The target is a bacterial DUF4440 domain-containing protein: MDFKTVIELEKKLLDPSVRKDSTAVDQLLDDSFIEFGTSGRTYDKKIIVERLSEEAPAVVEAYDFSAVQLAPDVIQLRFKTRRRTEDGSLTASLRSSIWKKSGQNWKMIFHQGTKTIP

The starting binder is a nanobody, numbered sequentially along its chain: QVQLQESGGGLVQTGGSLRLSCKASGRTSGIDTMAWSRQAPGKQREFVASIDVDFGLEYYSGSVKGRFTVSRDNAKETVYLQMNDLKPEDSAVYYCAAREDLGFLLFSGRYNYWGRGTQVTVSS

Here is the predicted structure of the unmutated complex.
């Protein structure tokens, strides 16, 4: 049940309509959020929320989810993403997110993506 | 900021060959893909070819597959487009483009950086 809830929250963050709404994204990310990007750069919540307003829309497929209970209020998601660009080329990544429950709400505290062969 | 500079365009006869170059400069470490697009007068810009920086995967539009080859020299931060068996319909301004990985929540189906273009003209 909590696994399904957290998977749906992860998918919500990939929804273009949610990503255009900086308030919605801000509510799903913990204030301590950190991402290790595929380029080797680190991004914090401030950088992510600020730069989403400059994003060009894209359709990203997320699939092959699995979830692991790391602690009573901590869930790790593992999944794959695939993005097709307008030229038909594919970009694929392996991904890990850590979600933590705060009160009644789950917030993402960590994300890492690893570029892979499509 | 990433800057892209194309070179190698020119006039060539039908059936001929041309090699384009695109040099990337600036903060290039985050670039995950480099590509070529083209735009003929009165037409929309169209994809030609791309190459993945990390794995070297090449992708071609159907109209150029088998005739054009994209390649990259990582040490020089340069991508090439070898164009063989050129046809008048290949005449266009050819643009170099690059896509940067911007993080988890910053996806783009589009190229972030574009060069000024180089003219290719194929005469009958």
């Amino acid at each position: 049940m909590d696994f399904k809830t957290v998977i749906e929250l992860e998918k919500k963050l990939l929804d273009p309509s949610v990503r255009k709404d900086s308030t919605a994204v801000d509510q799903l990310l913990d204030d301590s959020f950190i991402e290790f990007g595929t380029s080797g750069r680190t991004y914090d919540k401030k950088i992510i929320v600020e730069r989403l307003s400059e994003e060009a829309p894209a359709v990203v497929e997320a699939y092959d989810f699995s979830a692991v209970q790391l602690a009573p209020d901590v869930i790790q998601l593992r999944f794959k993403t695939r993005r097709r660009t307008e030229d038909g080329s594919l970009t694929a990544s392996l991904r890990s997110s850590i979600w933590k429950k705060s009160g009644q709400n789950w917030k993402m505290i960590f994300h890492q993506g690893t570029k892979t062969i499509p | 900021q990433v800057q892209l500079q194309e070179s190698g365009g020119g006039l060539v006869q039908t059936g001929g060959s041309l090699r384009l170059s695109c040099k990337a400069s600036g903060r290039t470490s985050g670039i995950d893909t480099m590509a070529w697009s083209r735009q003929a007068p009165g037409k929309q810009r169209e994809f030609v070819a791309s190459i993945d920086v990390d794995f070297g995967l090449e992708y071609y539009s159907g109209s150029v597959k088998g005739r054009f080859t994209v390649s990259r020299d990582n040490a020089k931060e340069t991508v090439y487009l070898q164009m063989n068996d050129l046809k008048p319909e290949d005449s266009a301004v050819y643009y170099c483009a690059a896509r940067e990985d911007l993080g988890f929540l910053l996806f783009s189906g589009r190229y972030n950086y574009w060069g000024r273009g180089t003219q290719v003209t194929v005469s009958s």

All structures and outcomes here are computed predictions, and none has been confirmed by experiment.

The first variant pairs L57F in the binder's CDR2 with D101A in CDR3 and leaves predicted binding about the same. F57 rests against target I117, which the leucine only grazed, while A101 gives up a hydrogen bond to target T38. The two effects may cancel, or both may be small. The starting design remains the incumbent.

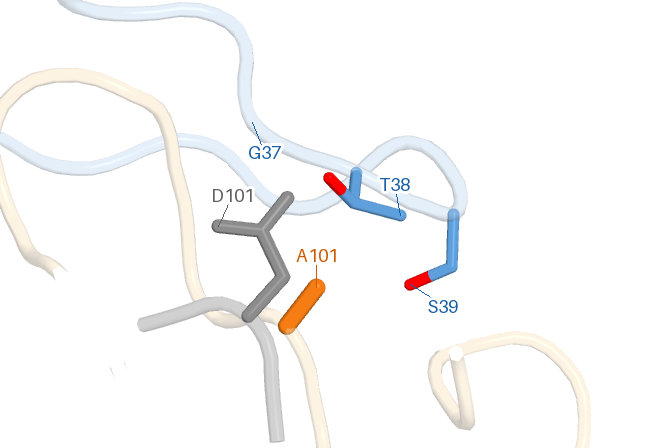
D101A beside target G37, T38 and S39, with the old side chain in gray, the new one in orange and target residues in blue. Each close-up shows one of several predicted models, with close polar atoms joined by dashes; the text goes by what most predictions agree on, which may be fewer bonds.

Combining D101E and F107Y, both in CDR3, gives a predicted gain. E101 now bonds to target T38 through a backbone hydrogen bond. Y107 stays against target R19, A58, V60 and R83 but loses contact with L14 and a backbone bond to E55. Nearby, binder L102 gains a backbone bond to target Y43. Neither substitution can be credited alone, and both enter the new incumbent.

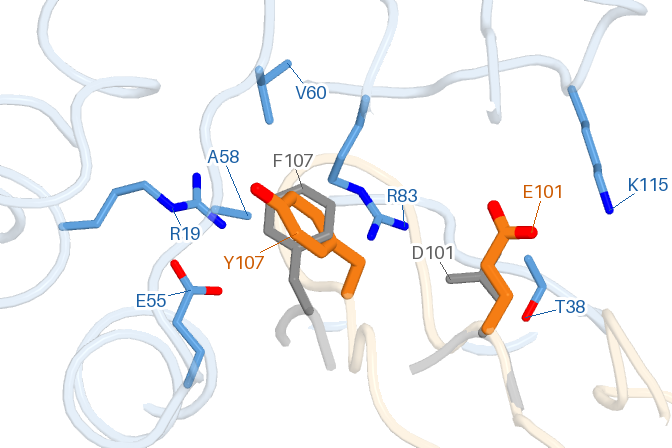
F107Y and D101E with target R19, T38, E55, A58, V60, R83 and K115, the old binder overlaid on the new pose.

With F55V in CDR2, predicted binding is far weaker. F55 lies across target K115, T116 and I117, a stretch that the short, branched valine probably cannot cover. The variant cannot be placed reliably on the target, so its contacts are unknown, and F55 stays.

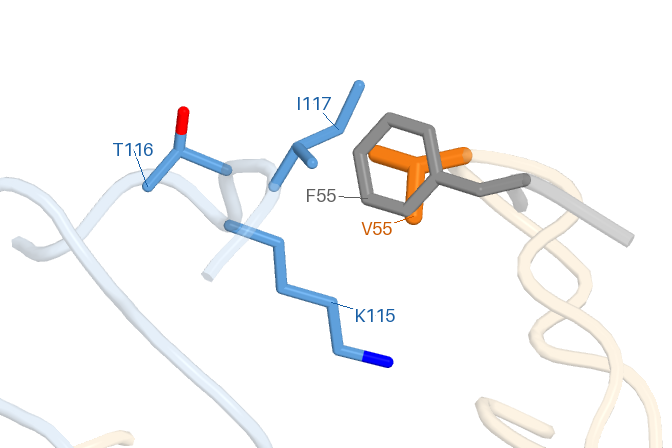
F55V beside target K115, T116 and I117.

G103M in CDR3 scores below the incumbent. The glycine sits lightly against target E35, G37, T38 and Y43. Methionine reaches target R51, but binder Y59 loses target D87 and G88, and binder F104 loses target S93. Making room for a side chain here appears to disturb packing elsewhere, and the glycine is retained.

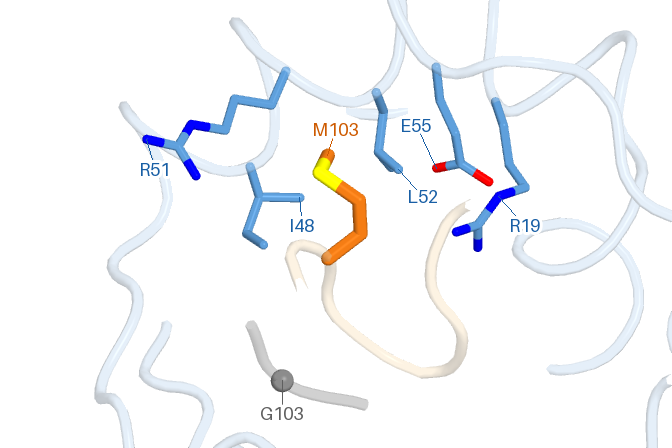
G103M with target R19, I48, R51, L52 and E55, the old binder overlaid on the new pose.

The CDR2 substitution L57M is predicted to diminish binding. Both side chains touch target P118, so the local contact does not explain the loss. Elsewhere, binder D32 gains a backbone bond to target K115, but binder Y59 leaves target D87 and G88, and the main-chain bond between binder L102 and target T38 disappears. L57 is kept.

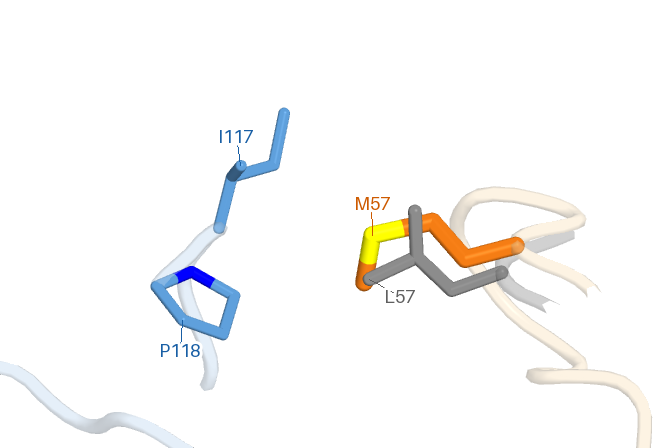
L57M beside target I117 and P118.

A variant carrying E101A and Y107F in CDR3 is predicted to bind more weakly. F107 recovers the backbone bond to target E55, but A101 only brushes target T38, S39 and Y43. Binder positions 101 and 102 each lose a backbone bond to T38, and binder L106 loses one to target E35. Looser anchoring of the loop is a plausible cause, though the two substitutions cannot be separated. Neither is adopted.

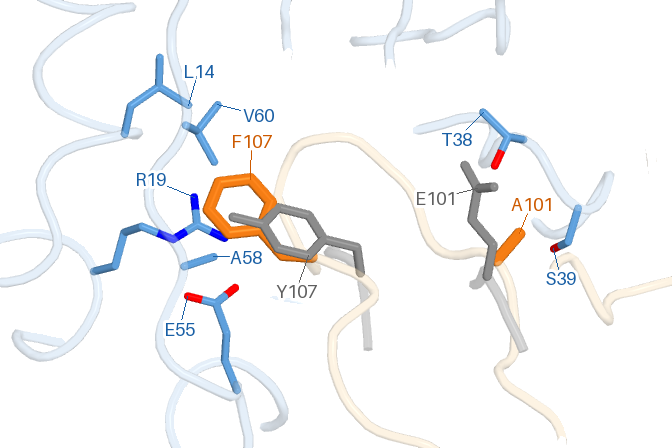
Y107F and E101A with target L14, R19, T38, S39, E55, A58 and V60.

D54Q in CDR2 together with L106M in CDR3 scores about level with the incumbent. The neutral Q54 forfeits a salt bridge to target K115. M106 keeps the leucine's contacts with target Y43, I48 and R51 and adds I47, but lacks the backbone bond to E35. Added packing, including that of binder F104 on target L14 and H111, may offset the lost polar contacts. The incumbent is unchanged.

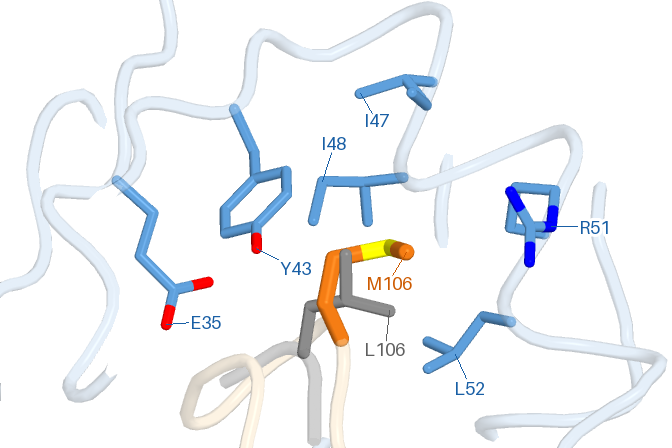
L106M among target E35, Y43, I47, I48, R51 and L52.

G109D in CDR3 is predicted to boost binding. Where glycine hardly reaches target R83 and E86, aspartate forms a salt bridge with R83 and rests against T85. Binder E101 also gains a backbone bond to target R41. Placing a carboxylate beside the arginine likely accounts for the gain, and D109 is carried forward.

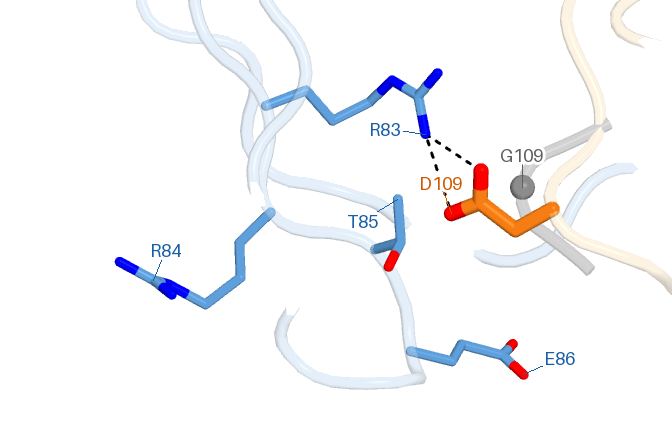
G109D beside target R83, R84, T85 and E86.

Shortening a CDR3 side chain with L102A brings a predicted loss. L102 makes backbone hydrogen bonds to target T38 and Y43, whereas A102 holds no consistent contact, and binder F104 comes away from target T38 and S93. Alanine has the same backbone atoms, so the leucine side chain may serve to hold the loop in position. The leucine remains.

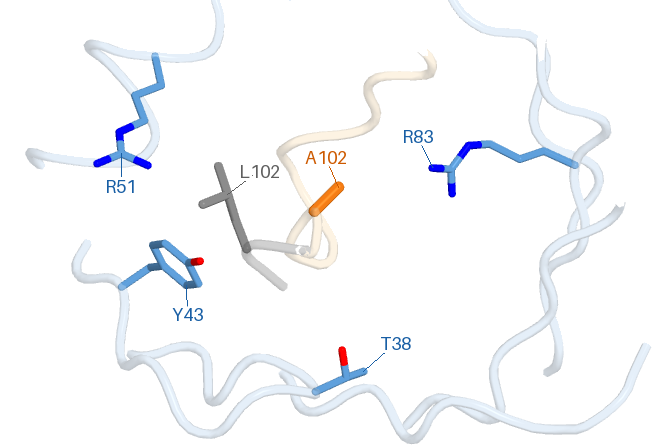
L102A with target T38, Y43, R51 and R83.

Predicted binding is weaker with L105M, also in CDR3. L105 occupies a largely hydrophobic pocket formed by target L13, F33, I48 and H111. Methionine preserves the backbone bonds to target R19 and E35 but trades packing on L13 for packing on E35, while binder L106 loses its own bond to E35. The branched leucine seems to fit this pocket better than a flexible, unbranched chain, and it is kept.

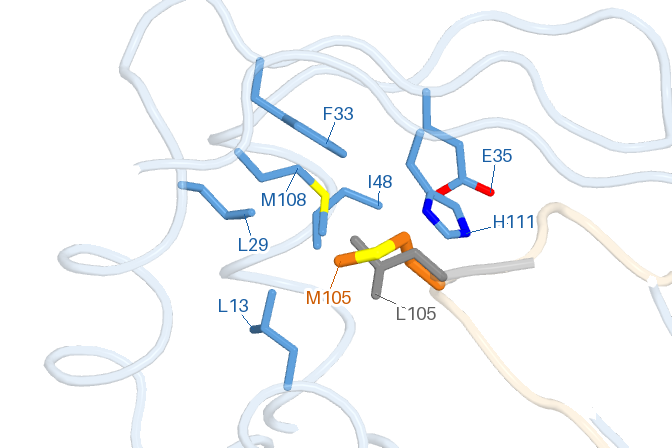
L105M among target L13, L29, F33, E35, I48, M108 and H111.

The Y107L variant scores below the incumbent. Leucine at this CDR3 position still touches target V60 and R83 and forms a main-chain bond with A58. However, the binder shifts on the target, binder E101 and L102 lose their bonds to target T38, and binder R99 approaches the similarly charged target R83. The aromatic ring may help set the binder's orientation, and Y107 stays.

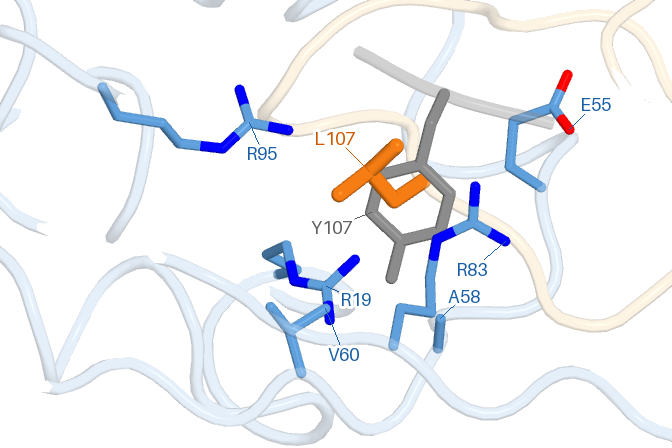
Y107L with target R19, E55, A58, V60, R83 and R95.

Pairing G103S with D109P in CDR3 produces a large predicted loss. S103 hydrogen-bonds to target E35 and contacts Y43, while binder L106 loses its hold on those same residues. P109 touches target A56 in place of the R83 salt bridge and T85 contact. Crowding at 103 and removal of the charge at 109 could both contribute, and the pair is discarded.

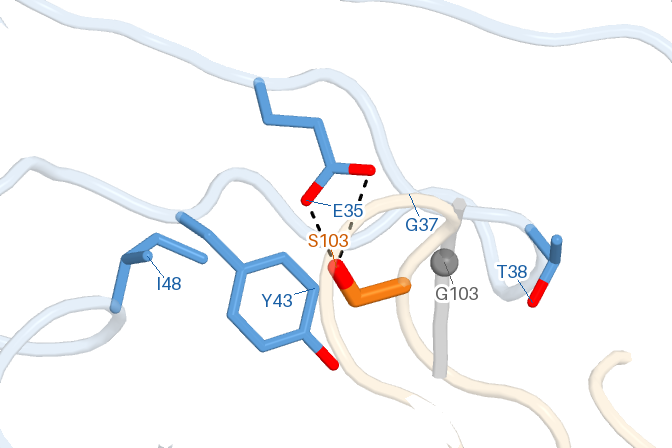
G103S among target E35, G37, T38, Y43 and I48.

The D52N variant, altered in CDR2, is predicted to bind far more weakly. Asparagine is nearly the size of aspartate but uncharged, and the salt bridge to target K115 gives way to no stable contact. Binder E101 and L102 also lose backbone bonds to target T38. This suggests that the charge pair helps seat the whole binder, and D52 is retained.

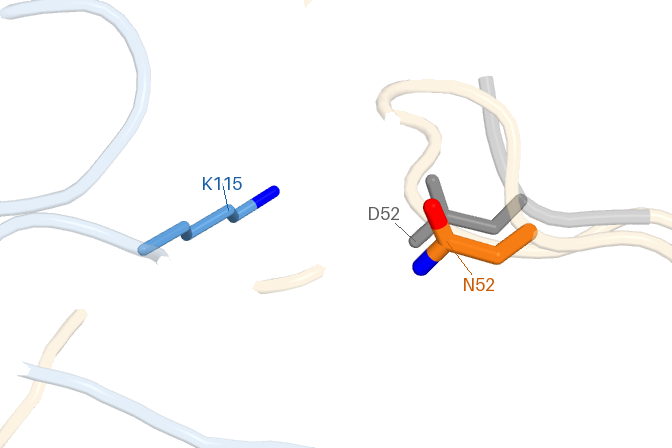
D52N beside target K115.

With E101P in CDR3, predicted binding is stronger. Proline keeps the same packing on target T38 and the same backbone bonds to T38 and R41, so the contacts do not explain the gain. Its ring may restrain the loop in a shape suited to those bonds. The variant becomes the incumbent.

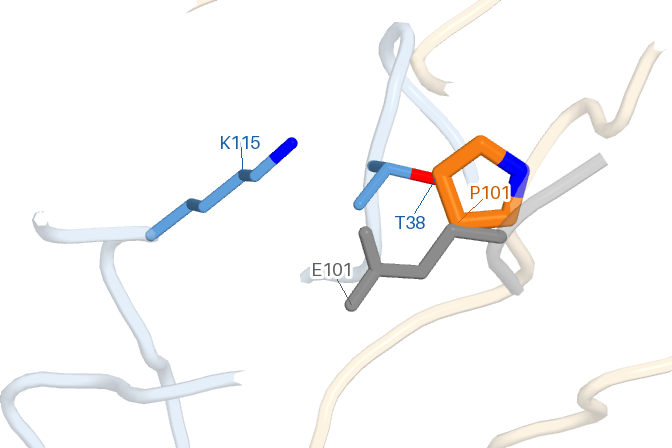
E101P with target T38 and K115.

L106Q in CDR3 scores far below the incumbent. L106 lies against target Y43, I48 and R51 and makes a backbone bond to E35. Glutamine keeps I48 and hydrogen-bonds to R51 but loses Y43 and E35. A polar amide appears to be a poor replacement for nonpolar packing here, and the substitution is dropped.

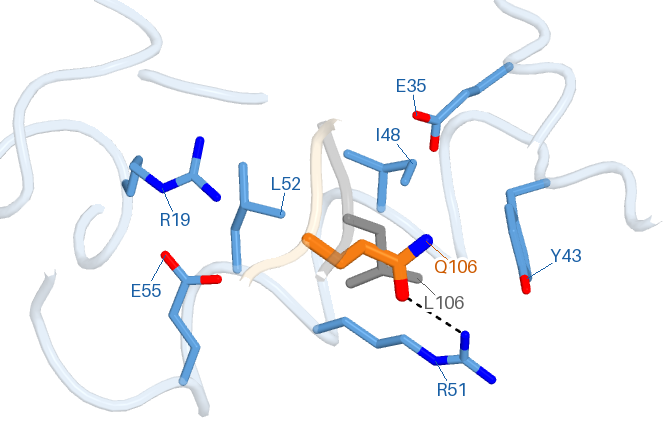
L106Q among target R19, E35, Y43, I48, R51, L52 and E55.

The best design carries D101P, F107Y and G109D and is predicted to bind far more tightly than the start, with a confidently modelled interface: QVQLQESGGGLVQTGGSLRLSCKASGRTSGIDTMAWSRQAPGKQREFVASIDVDFGLEYYSGSVKGRFTVSRDNAKETVYLQMNDLKPEDSAVYYCAAREPLGFLLYSDRYNYWGRGTQVTVSS

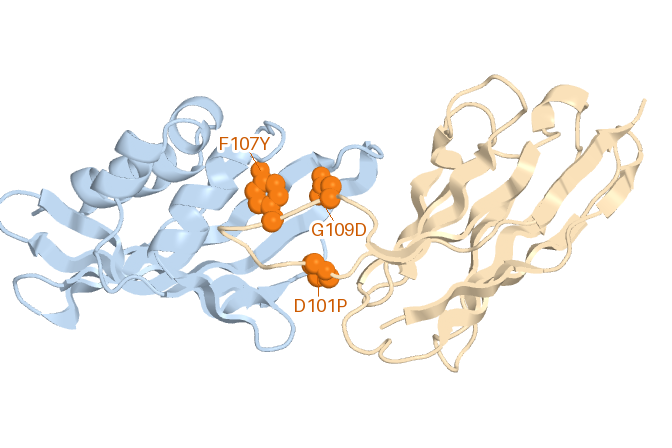
The final complex, with the target in pale blue, the binder in pale orange and side chains that differ from the start as orange spheres.

Against this target, the predictions favor a CDR3 held by backbone hydrogen bonds to target E35, T38, R41 and Y43. Among the residues tried, binder P101, L102 and G103 support this best, and position 101 needs no charge. The loop's nonpolar packing comes from F104, which was never varied, and from leucines at 105 and 106, which flank target I48. Around target R83, the preferred binder residues are an aromatic at 107, tyrosine in the best design, and an aspartate at 109.

In CDR2, the predictions favor a negative charge at 52 facing target K115 and a broad aromatic at 55 covering target K115 to I117. The charge at binder 54 looks more dispensable, although it was changed only within a pair. The predictions argue against neutralizing binder D52, shrinking F55, L102 or Y107, adding bulk at 103, placing methionine at 57 or 105, or putting a polar side chain at 106.